The target is the antigenic cell wall galactomannoprotein from Nectriaceae.

Target sequence: MRLSHMLGLASLATTAAASGASIIASMATITNTSIALNTSVATWDGGLLGTIPIVVKSTQLLVDIKNGTATANASNPLSAAEAAQVAQATTQLAGVVEDVLATIVRAKRKFDKLLLSPAILLNLELQNNATQEFSEAVVAKVPKDLQAFAKTLIEPIQNAFDAAIKKYALFSK

Starting binder sequence: MKITKEEIIEFLKILAKIIIESWEKSNIPIKYIKENLEDIMDELYEIADEIDDEELYELVDELKELFEEALEKLNQ

Predicted structure:
Amino acid sequence: MRLSHMLGLASLATTAAASGASIIASMATITNTSIALNTSVATWDGGLLGTIPIVVKSTQLLVDIKNGTATANASNPLSAAEAAQVAQATTQLAGVVEDVLATIVRAKRKFDKLLLSPAILLNLELQNNATQEFSEAVVAKVPKDLQAFAKTLIEPIQNAFDAAIKKYALFSK
Amino acid sequence: MKITKEEIIEFLKILAKIIIESWEKSNIPIKYIKENLEDIMDELYEIADEIDDEELYELVDELKELFEEALEKLNQ
């Protein structure tokens, strides 16, 4: 292995080691995509073509969440200071998630008219499962004595998904 | 975001598949599908009229047949 390849490997090892900052960056990405999705649904007039940005941002959101899980899984255990920063980012993300899910609930009648409500339910279940995996990956990196508090910060996210899923489950099997 | 005719065609194919698959995975009432499908088809033909594209008209005709076929399968 040449010296240049060894320097490249050291750089990859450094960038492969996720940290609290990397987890926070993942949360910011999820937050920004959630805001964009919220706007797409909130400004939507109920027409078919207006569903294009909704589908695009929803798909991007799922990718962002799964990438966040990979980042969290690769992270070293967080210091107490890093955990505090992650907690602040989680609180901000939870508020945004509550907002977009409430917007999706308010839009249910428009999705109903396009016969899309069963598809929205399936997507909500996918997003909920991905978000639970992300949350678990992050909590696993939080110091043990702070994990119970971290779980309380996640509860609003889970409650918002449960409420939205319940609203859309009218035709579920 | 600016969207091309080709992107609209691809999106509508994807959207129709999503809609049909979601019906098959749910207990959506046949009456509810029938009440709303005509309005959806009217909007699809309106989109084809606005773009004035022969390929898009052919797609919308194909989607109508796919939706009607899917509805018939649910009614069995």

All structures and effects on binding described here are computed predictions, not measurements.

## Mutant 1: positions 19 and 33

The binder mutations are Ile19 to Val and Ile33 to Arg. Ile19, in helix 1, rests on target Leu116, while Ile33, in helix 2, grazes target Leu115. The mutant is predicted to bind much worse than the starting design. It cannot be placed reliably on the target, so there are no contacts to explain the loss.

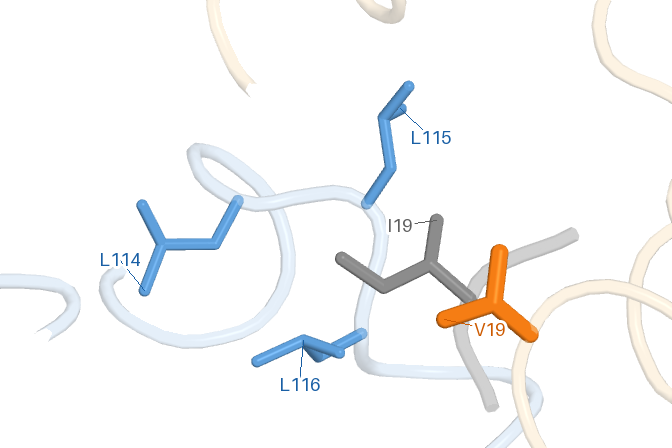
Binder Ile19 to Val near target Leu114, Leu115 and Leu116, with the old side chain gray, the new one orange and target residues blue. Throughout, dashed lines are the polar contacts of just the one model drawn; the text follows the consensus of the predictions, so the two can differ.

## Mutant 2: positions 1 and 15

Met1 to Lys changes the binder's first residue, which touches target Pro53, and Leu15 to Gln changes a helix 1 contact with target Leu116. The pair is computed to be unfavorable. Lys1 finds no lasting partner and Gln15 only brushes Leu116. Trading nonpolar contacts for polar side chains probably costs more than small gains elsewhere repay.

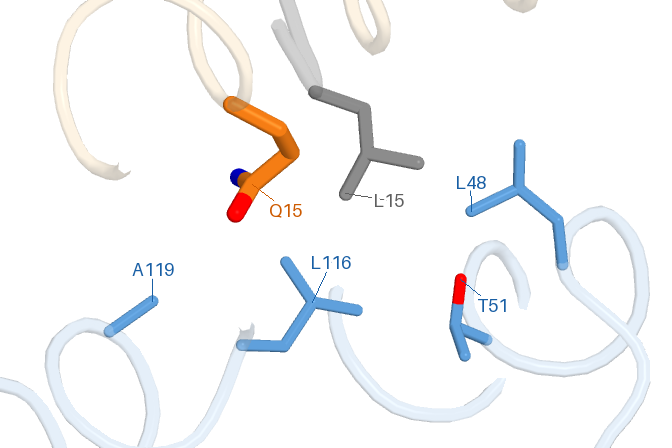
Binder Leu15 to Gln, with target Leu48, Thr51, Leu116 and Ala119.

## Mutant 3: positions 19 and 32

The binder takes Ile19 to Phe, beside target Leu116, and Tyr32 to Arg in helix 2. Tyr32 touches target Asp112, Leu115 and Phe171 and hydrogen-bonds to the Asp112 backbone. The result is a much poorer predicted binder. Phe19 adds Leu115, Arg32 keeps only Phe171, and binder Phe11 moves off target Thr51 and Val55. The bulkier residue 19 may shift helix 1, though the new charge could also contribute.

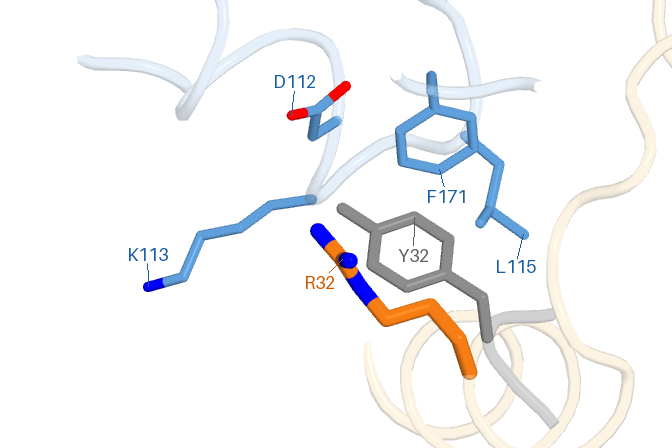
Binder Tyr32 to Arg, with target Asp112, Lys113, Leu115 and Phe171.

## Mutant 4: positions 11 and 19

Phe11 to Leu and Ile19 to Tyr both fall in binder helix 1, where Phe11 covers target Thr51, Ile52 and Val55 and Ile19 meets target Leu116. Together they are predicted to weaken binding. Leu11 reaches only Ile52. Tyr19 spans target Leu114 through Leu116 and hydrogen-bonds to the Leu114 backbone, but this apparently does not offset the lost coverage.

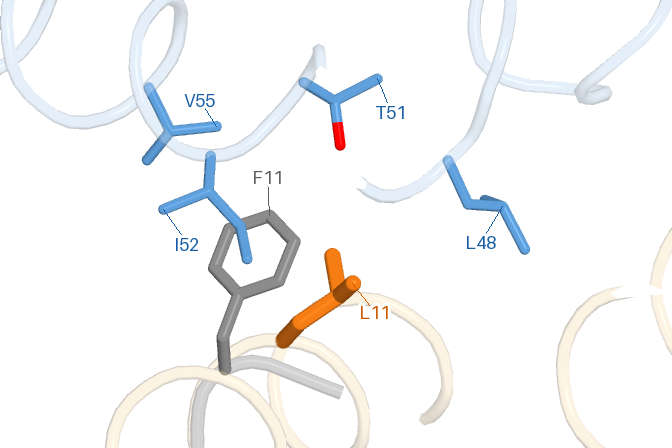
Binder Phe11 to Leu, with target Leu48, Thr51, Ile52 and Val55.

## Mutant 5: positions 11 and 25

Phe11 to Gln removes the binder's ring from the same patch, and Lys25 to Gln alters a helix 1 contact with target Leu122. This mutant is predicted to bind worse, leaving the starting design as the running best. Gln11 retains only target Ile52, and Gln25 hardly reaches Leu122. A flexible polar chain is probably a poor substitute for a flat ring at position 11.

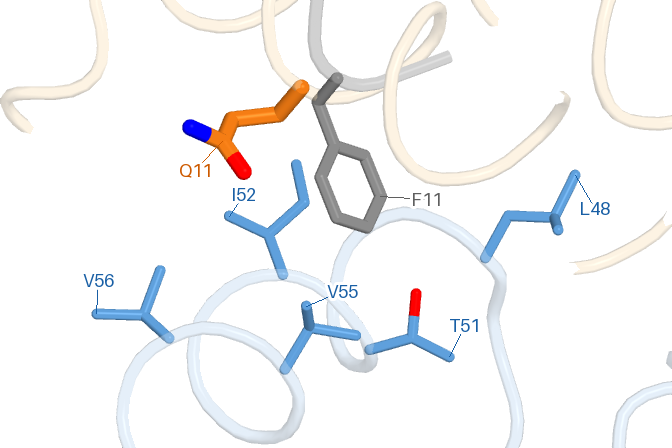
Binder Phe11 to Gln, with target Thr51, Ile52 and Val55.

## Mutant 6: positions 3 and 32

Ile3 to Tyr changes a binder loop residue lying on target Ile52. Tyr32 to Glu removes the binder's ring from target Asp112, Leu115 and Phe171. The combination is computed to be favorable and becomes the running best.

Tyr3 stays on Ile52, while Glu32 has no stable contact. Binder Leu15 gains target Leu48, binder Ile19 gains target Leu115, and binder Ser22 hydrogen-bonds to the backbone of target Ala119. Tyr32 thus seems dispensable, and helix 1 may sit better, but neither mutation can be credited alone.

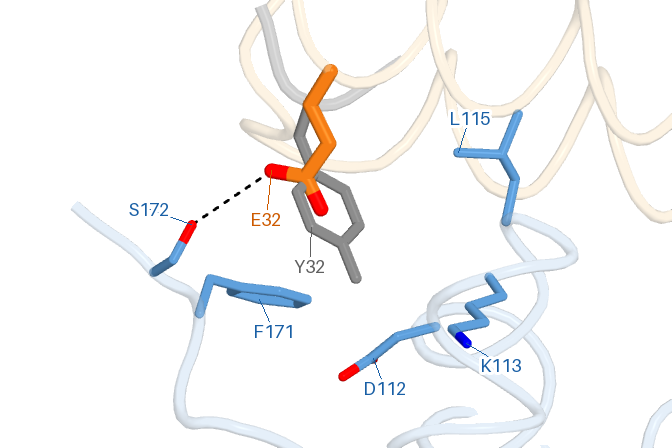
Binder Tyr32 to Glu, with target Asp112, Lys113, Leu115 and Phe171.

## Mutant 7: positions 19 and 28

The binder receives Ile19 to Leu, against target Leu115 and Leu116, and Ile28 to Val, in the loop over target Pro118. It is a poorer predicted binder than the running best. Leu19 keeps both partners, but Val28 leaves Pro118 and only skims target Phe171, and binder Ser22 loses its hydrogen bond. Both swaps preserve nonpolar character, suggesting that shape and reach matter here.

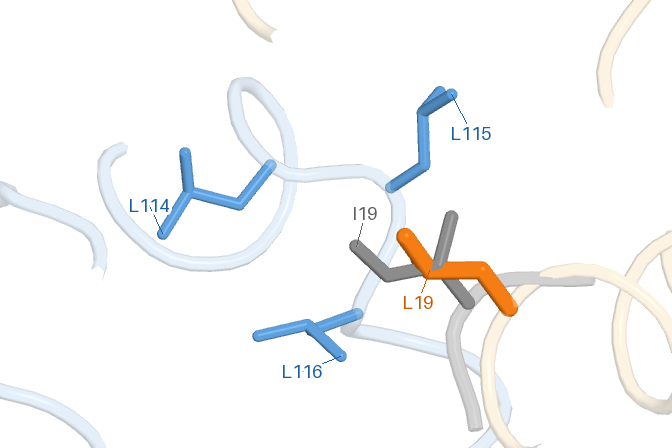
Binder Ile19 to Leu, with target Leu114, Leu115 and Leu116.

## Mutant 8: positions 11 and 36

Phe11 to Arg replaces the binder's ring on target Thr51, Ile52 and Val55. Asn36 to Tyr replaces a helix 2 residue that touches target Lys113 and Leu115 and hydrogen-bonds to the backbone of target Asp112. These mutations are predicted to weaken binding greatly, and no dependable complex emerges. A charge on a largely nonpolar patch is a plausible cause, as is crowding by Tyr36.

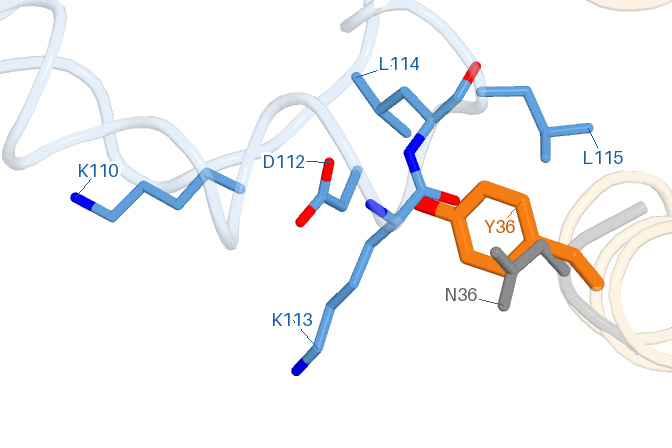
Binder Asn36 to Tyr, overlaid on the earlier design's pose, with target Asp112, Lys113 and Leu115.

## Mutant 9: positions 23 and 27

Trp23 to Ile shrinks a binder helix 1 residue resting on target Leu115, and Asn27 to Leu changes a loop residue with no persistent contact. The mutant is predicted to bind better, and both mutations join the running best.

Ile23 scarcely meets Leu115, but Leu27 settles on target Pro118, and binder Ile28, Pro29 and Glu32 gain target Phe171. Closer nonpolar packing around the loop may outweigh the losses, which include binder Ser22's hydrogen bond. The share of each mutation is unknown.

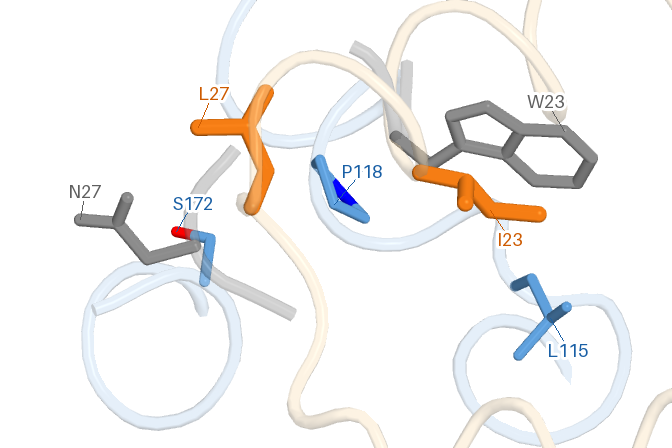
Binder Asn27 to Leu and Trp23 to Ile, with target Leu115, Pro118 and Ser172.

## Mutant 10: positions 11 and 64

Binder Phe11 to His, on target Thr51, Ile52 and Val55, comes with Lys64 to Arg, off the interface in helix 3. Predicted binding is about the same, so neither is kept. His11 holds the same partners and hydrogen-bonds to Thr51. Its flat ring probably preserves coverage that Leu and Gln lose.

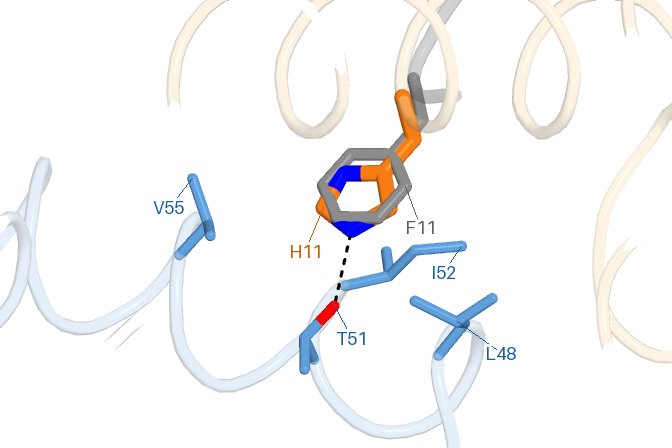
Binder Phe11 to His, with target Leu48, Thr51, Ile52 and Val55.

## Mutant 11: positions 11 and 63

Here binder Phe11 to His, on that same patch, accompanies Leu63 to Ile, a helix 3 site without steady target contact. The pair is computed to be neutral and is not carried forward. His11 again hydrogen-bonds to target Thr51 and Ile63 stays off the interface, consistent with one ring standing in for another.

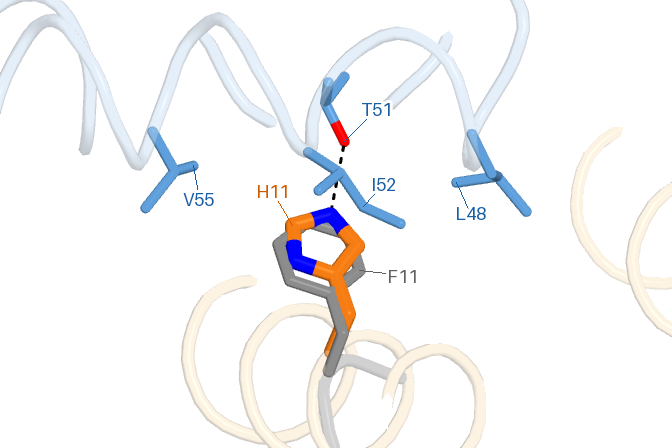
Binder Phe11 to His beside target Thr51, Ile52 and Val55.

## Mutant 12: positions 11 and 52

The binder combines Phe11 to His, over target Thr51, Ile52 and Val55, with Asp52 to Gly, in a loop outside the interface. Predicted binding is essentially unchanged, and the running best stands. Binder Gly52 gains no contact, and His11 repeats its packing and hydrogen bond. That bond may only repay the cost of burying a more polar ring.

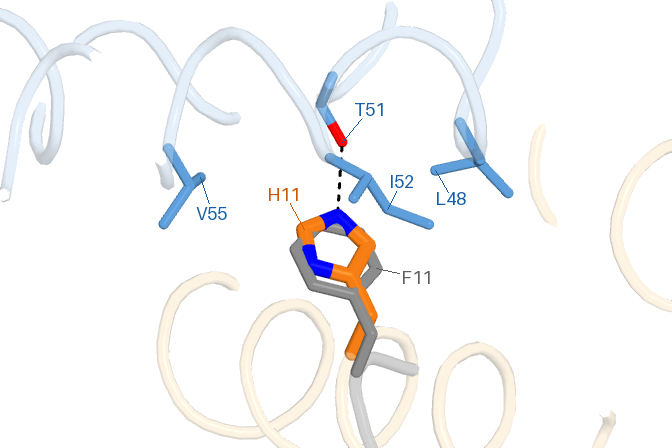
Binder Phe11 to His among target Leu48, Thr51, Ile52 and Val55.

## Mutant 13: positions 3 and 47

Tyr3 to Trp enlarges the binder residue on target Ile52, and Ile47 to Phe enlarges a helix 2 residue on target Leu48 and Leu49. This is computed to be unfavorable. Trp3 adds target Val56, but Phe47 loses Leu48. A rigid ring may fit the adjacent leucines less well than Ile does, although Trp3 could share the blame.

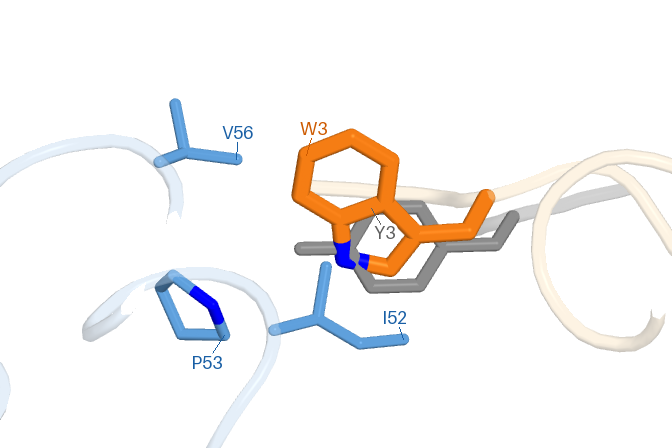
Binder Tyr3 to Trp, with target Ile52, Pro53 and Val56.

## Mutant 14: positions 3 and 43

The binder mutations are Tyr3 to Gln, on target Ile52, and Glu43 to Ser in helix 2. Glu43 lies against target Gly47 and Leu48 and hydrogen-bonds to the Leu48 backbone. The mutant is predicted to bind far worse, and its position on the target is uncertain. Ser may be too short for that bond, and Gln may cover Ile52 poorly.

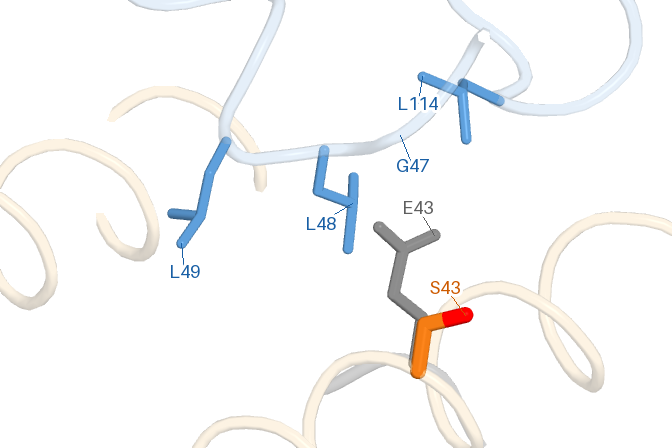
Binder Glu43 to Ser, overlaid on the earlier design's pose, with target Gly47, Leu48 and Leu49.

## Mutant 15: positions 43 and 44

Glu43 to Arg and Leu44 to Phe alter neighbors in binder helix 2 that both touch target Leu48. They are predicted to weaken binding. Both new residues still meet Leu48, and Arg43 reaches target Leu114, but its hydrogen bond goes to the backbone of target Gly46. As a donor, Arg probably cannot replace the bond Glu accepts from Leu48.

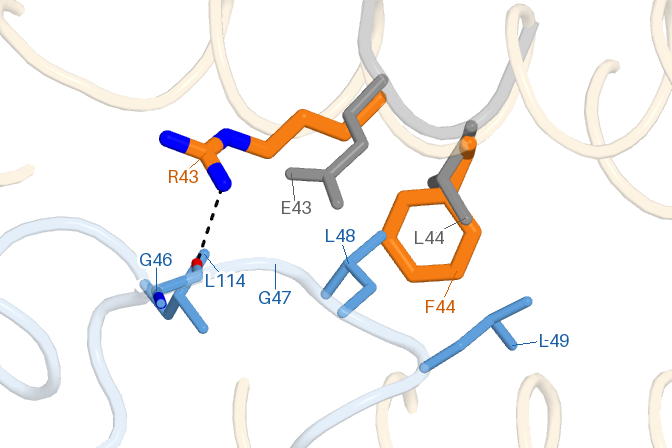
Binder Glu43 to Arg and Leu44 to Phe, with target Gly46, Leu48 and Leu114.

## Mutant 16: positions 28 and 43

Ile28 to Val trims a binder loop residue now touching target Leu115, Pro118 and Phe171, while Glu43 to Trp replaces the carboxylate at target Gly47 and Leu48. The result is a much poorer predicted binder. Val28 keeps only Pro118, and Trp43 leans on target Leu48 and Leu114 without a hydrogen bond. Both ends of the interface appear to loosen.

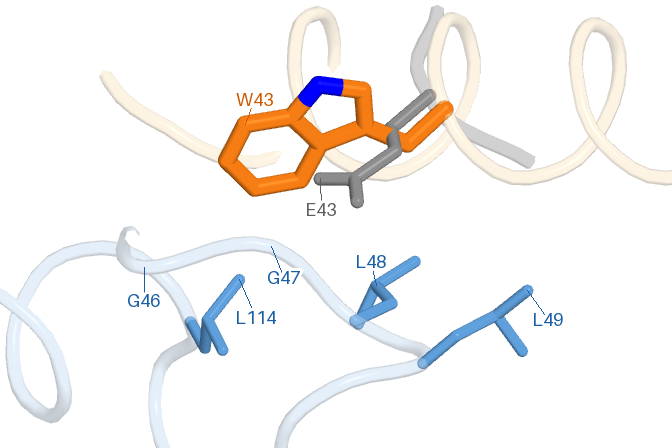
Binder Glu43 to Trp, with target Gly47, Leu48 and Leu114.

## Mutant 17: positions 18 and 22

Binder helix 1 takes Ile18 to Val and Ser22 to His. Ile18 lightly brushes target Leu116 and Ala119, and Ser22 touches target Pro118. The mutant is predicted to bind about equally well and is not kept. Val18 remains marginal, while His22 contacts all of those residues and hydrogen-bonds to the backbone of target Leu115. The contacts do not explain why no gain follows.

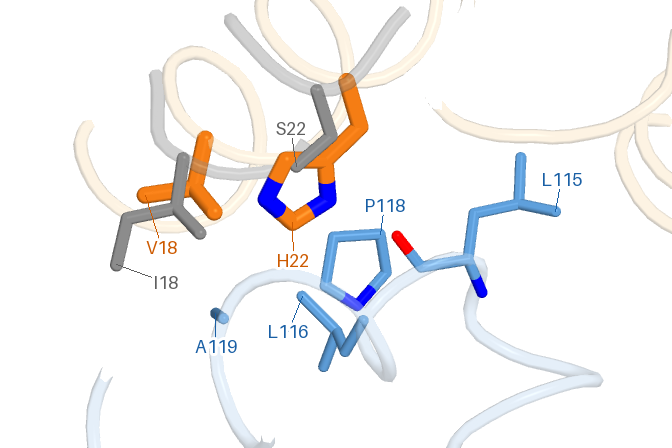
Binder Ser22 to His and Ile18 to Val, with target Leu115, Leu116, Pro118 and Ala119.

## Mutant 18: positions 32 and 63

Binder Glu32 to Ile, against target Phe171, is paired with Leu63 to Ile, off the interface. The mutations are computed to be neutral, leaving the running best in place. Ile32 still touches Phe171 and Ile63 finds no partner, suggesting that position 32 does not need a negative charge.

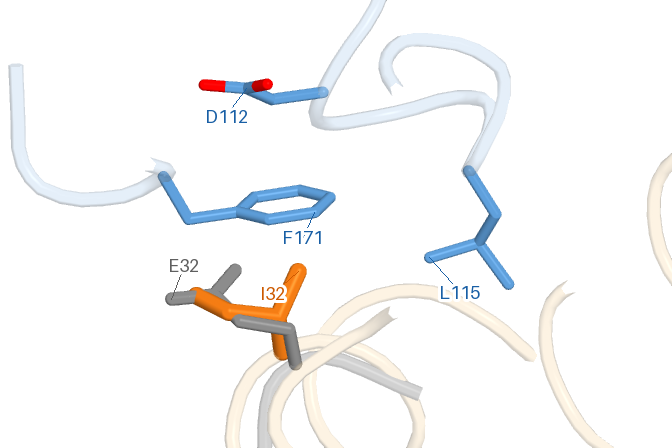
Binder Glu32 to Ile, with target Asp112, Leu115 and Phe171.

## What the predictions favor

The best design overall is mutant 9, a better predicted binder than the start, with a confidently modelled interface. It carries Ile3 to Tyr, Trp23 to Ile, Asn27 to Leu and Tyr32 to Glu.

Final binder sequence: MKYTKEEIIEFLKILAKIIIESIEKSLIPIKEIKENLEDIMDELYEIADEIDDEELYELVDELKELFEEALEKLNQ

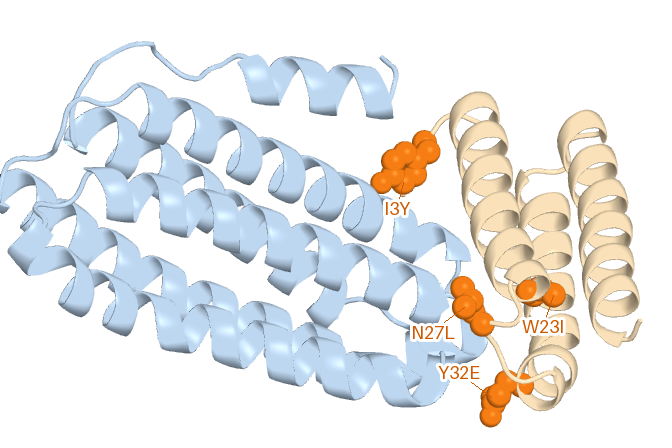
The whole final complex, with the target pale blue, the binder pale orange and side chains that differ from the start as orange spheres.

Because the mutations come in pairs, preferences at single positions are inferences. Around target Leu48 through Val55, the predictions favor a flat ring, Phe or His, at binder position 11, supported by Tyr3, Ile8, Leu44 and Ile47. They also favor Glu at binder position 43, hydrogen-bonded to the target Leu48 backbone.

Over target Leu114 through Leu116, they favor branched aliphatic side chains: binder Leu15, Ile19 and Ile40. Target Pro118 and Phe171 suit a nonpolar binder loop of Leu27, Ile28 and Pro29, with either Glu or Ile at position 32.

The binder changes to avoid, on these predictions, are losing the ring at 11, making 15 polar, replacing Ile19 or Glu43, shortening Ile28, and adding aromatic bulk at 36, 44 or 47. Well-fitted nonpolar side chains fare better than ones that merely add size or another hydrogen bond.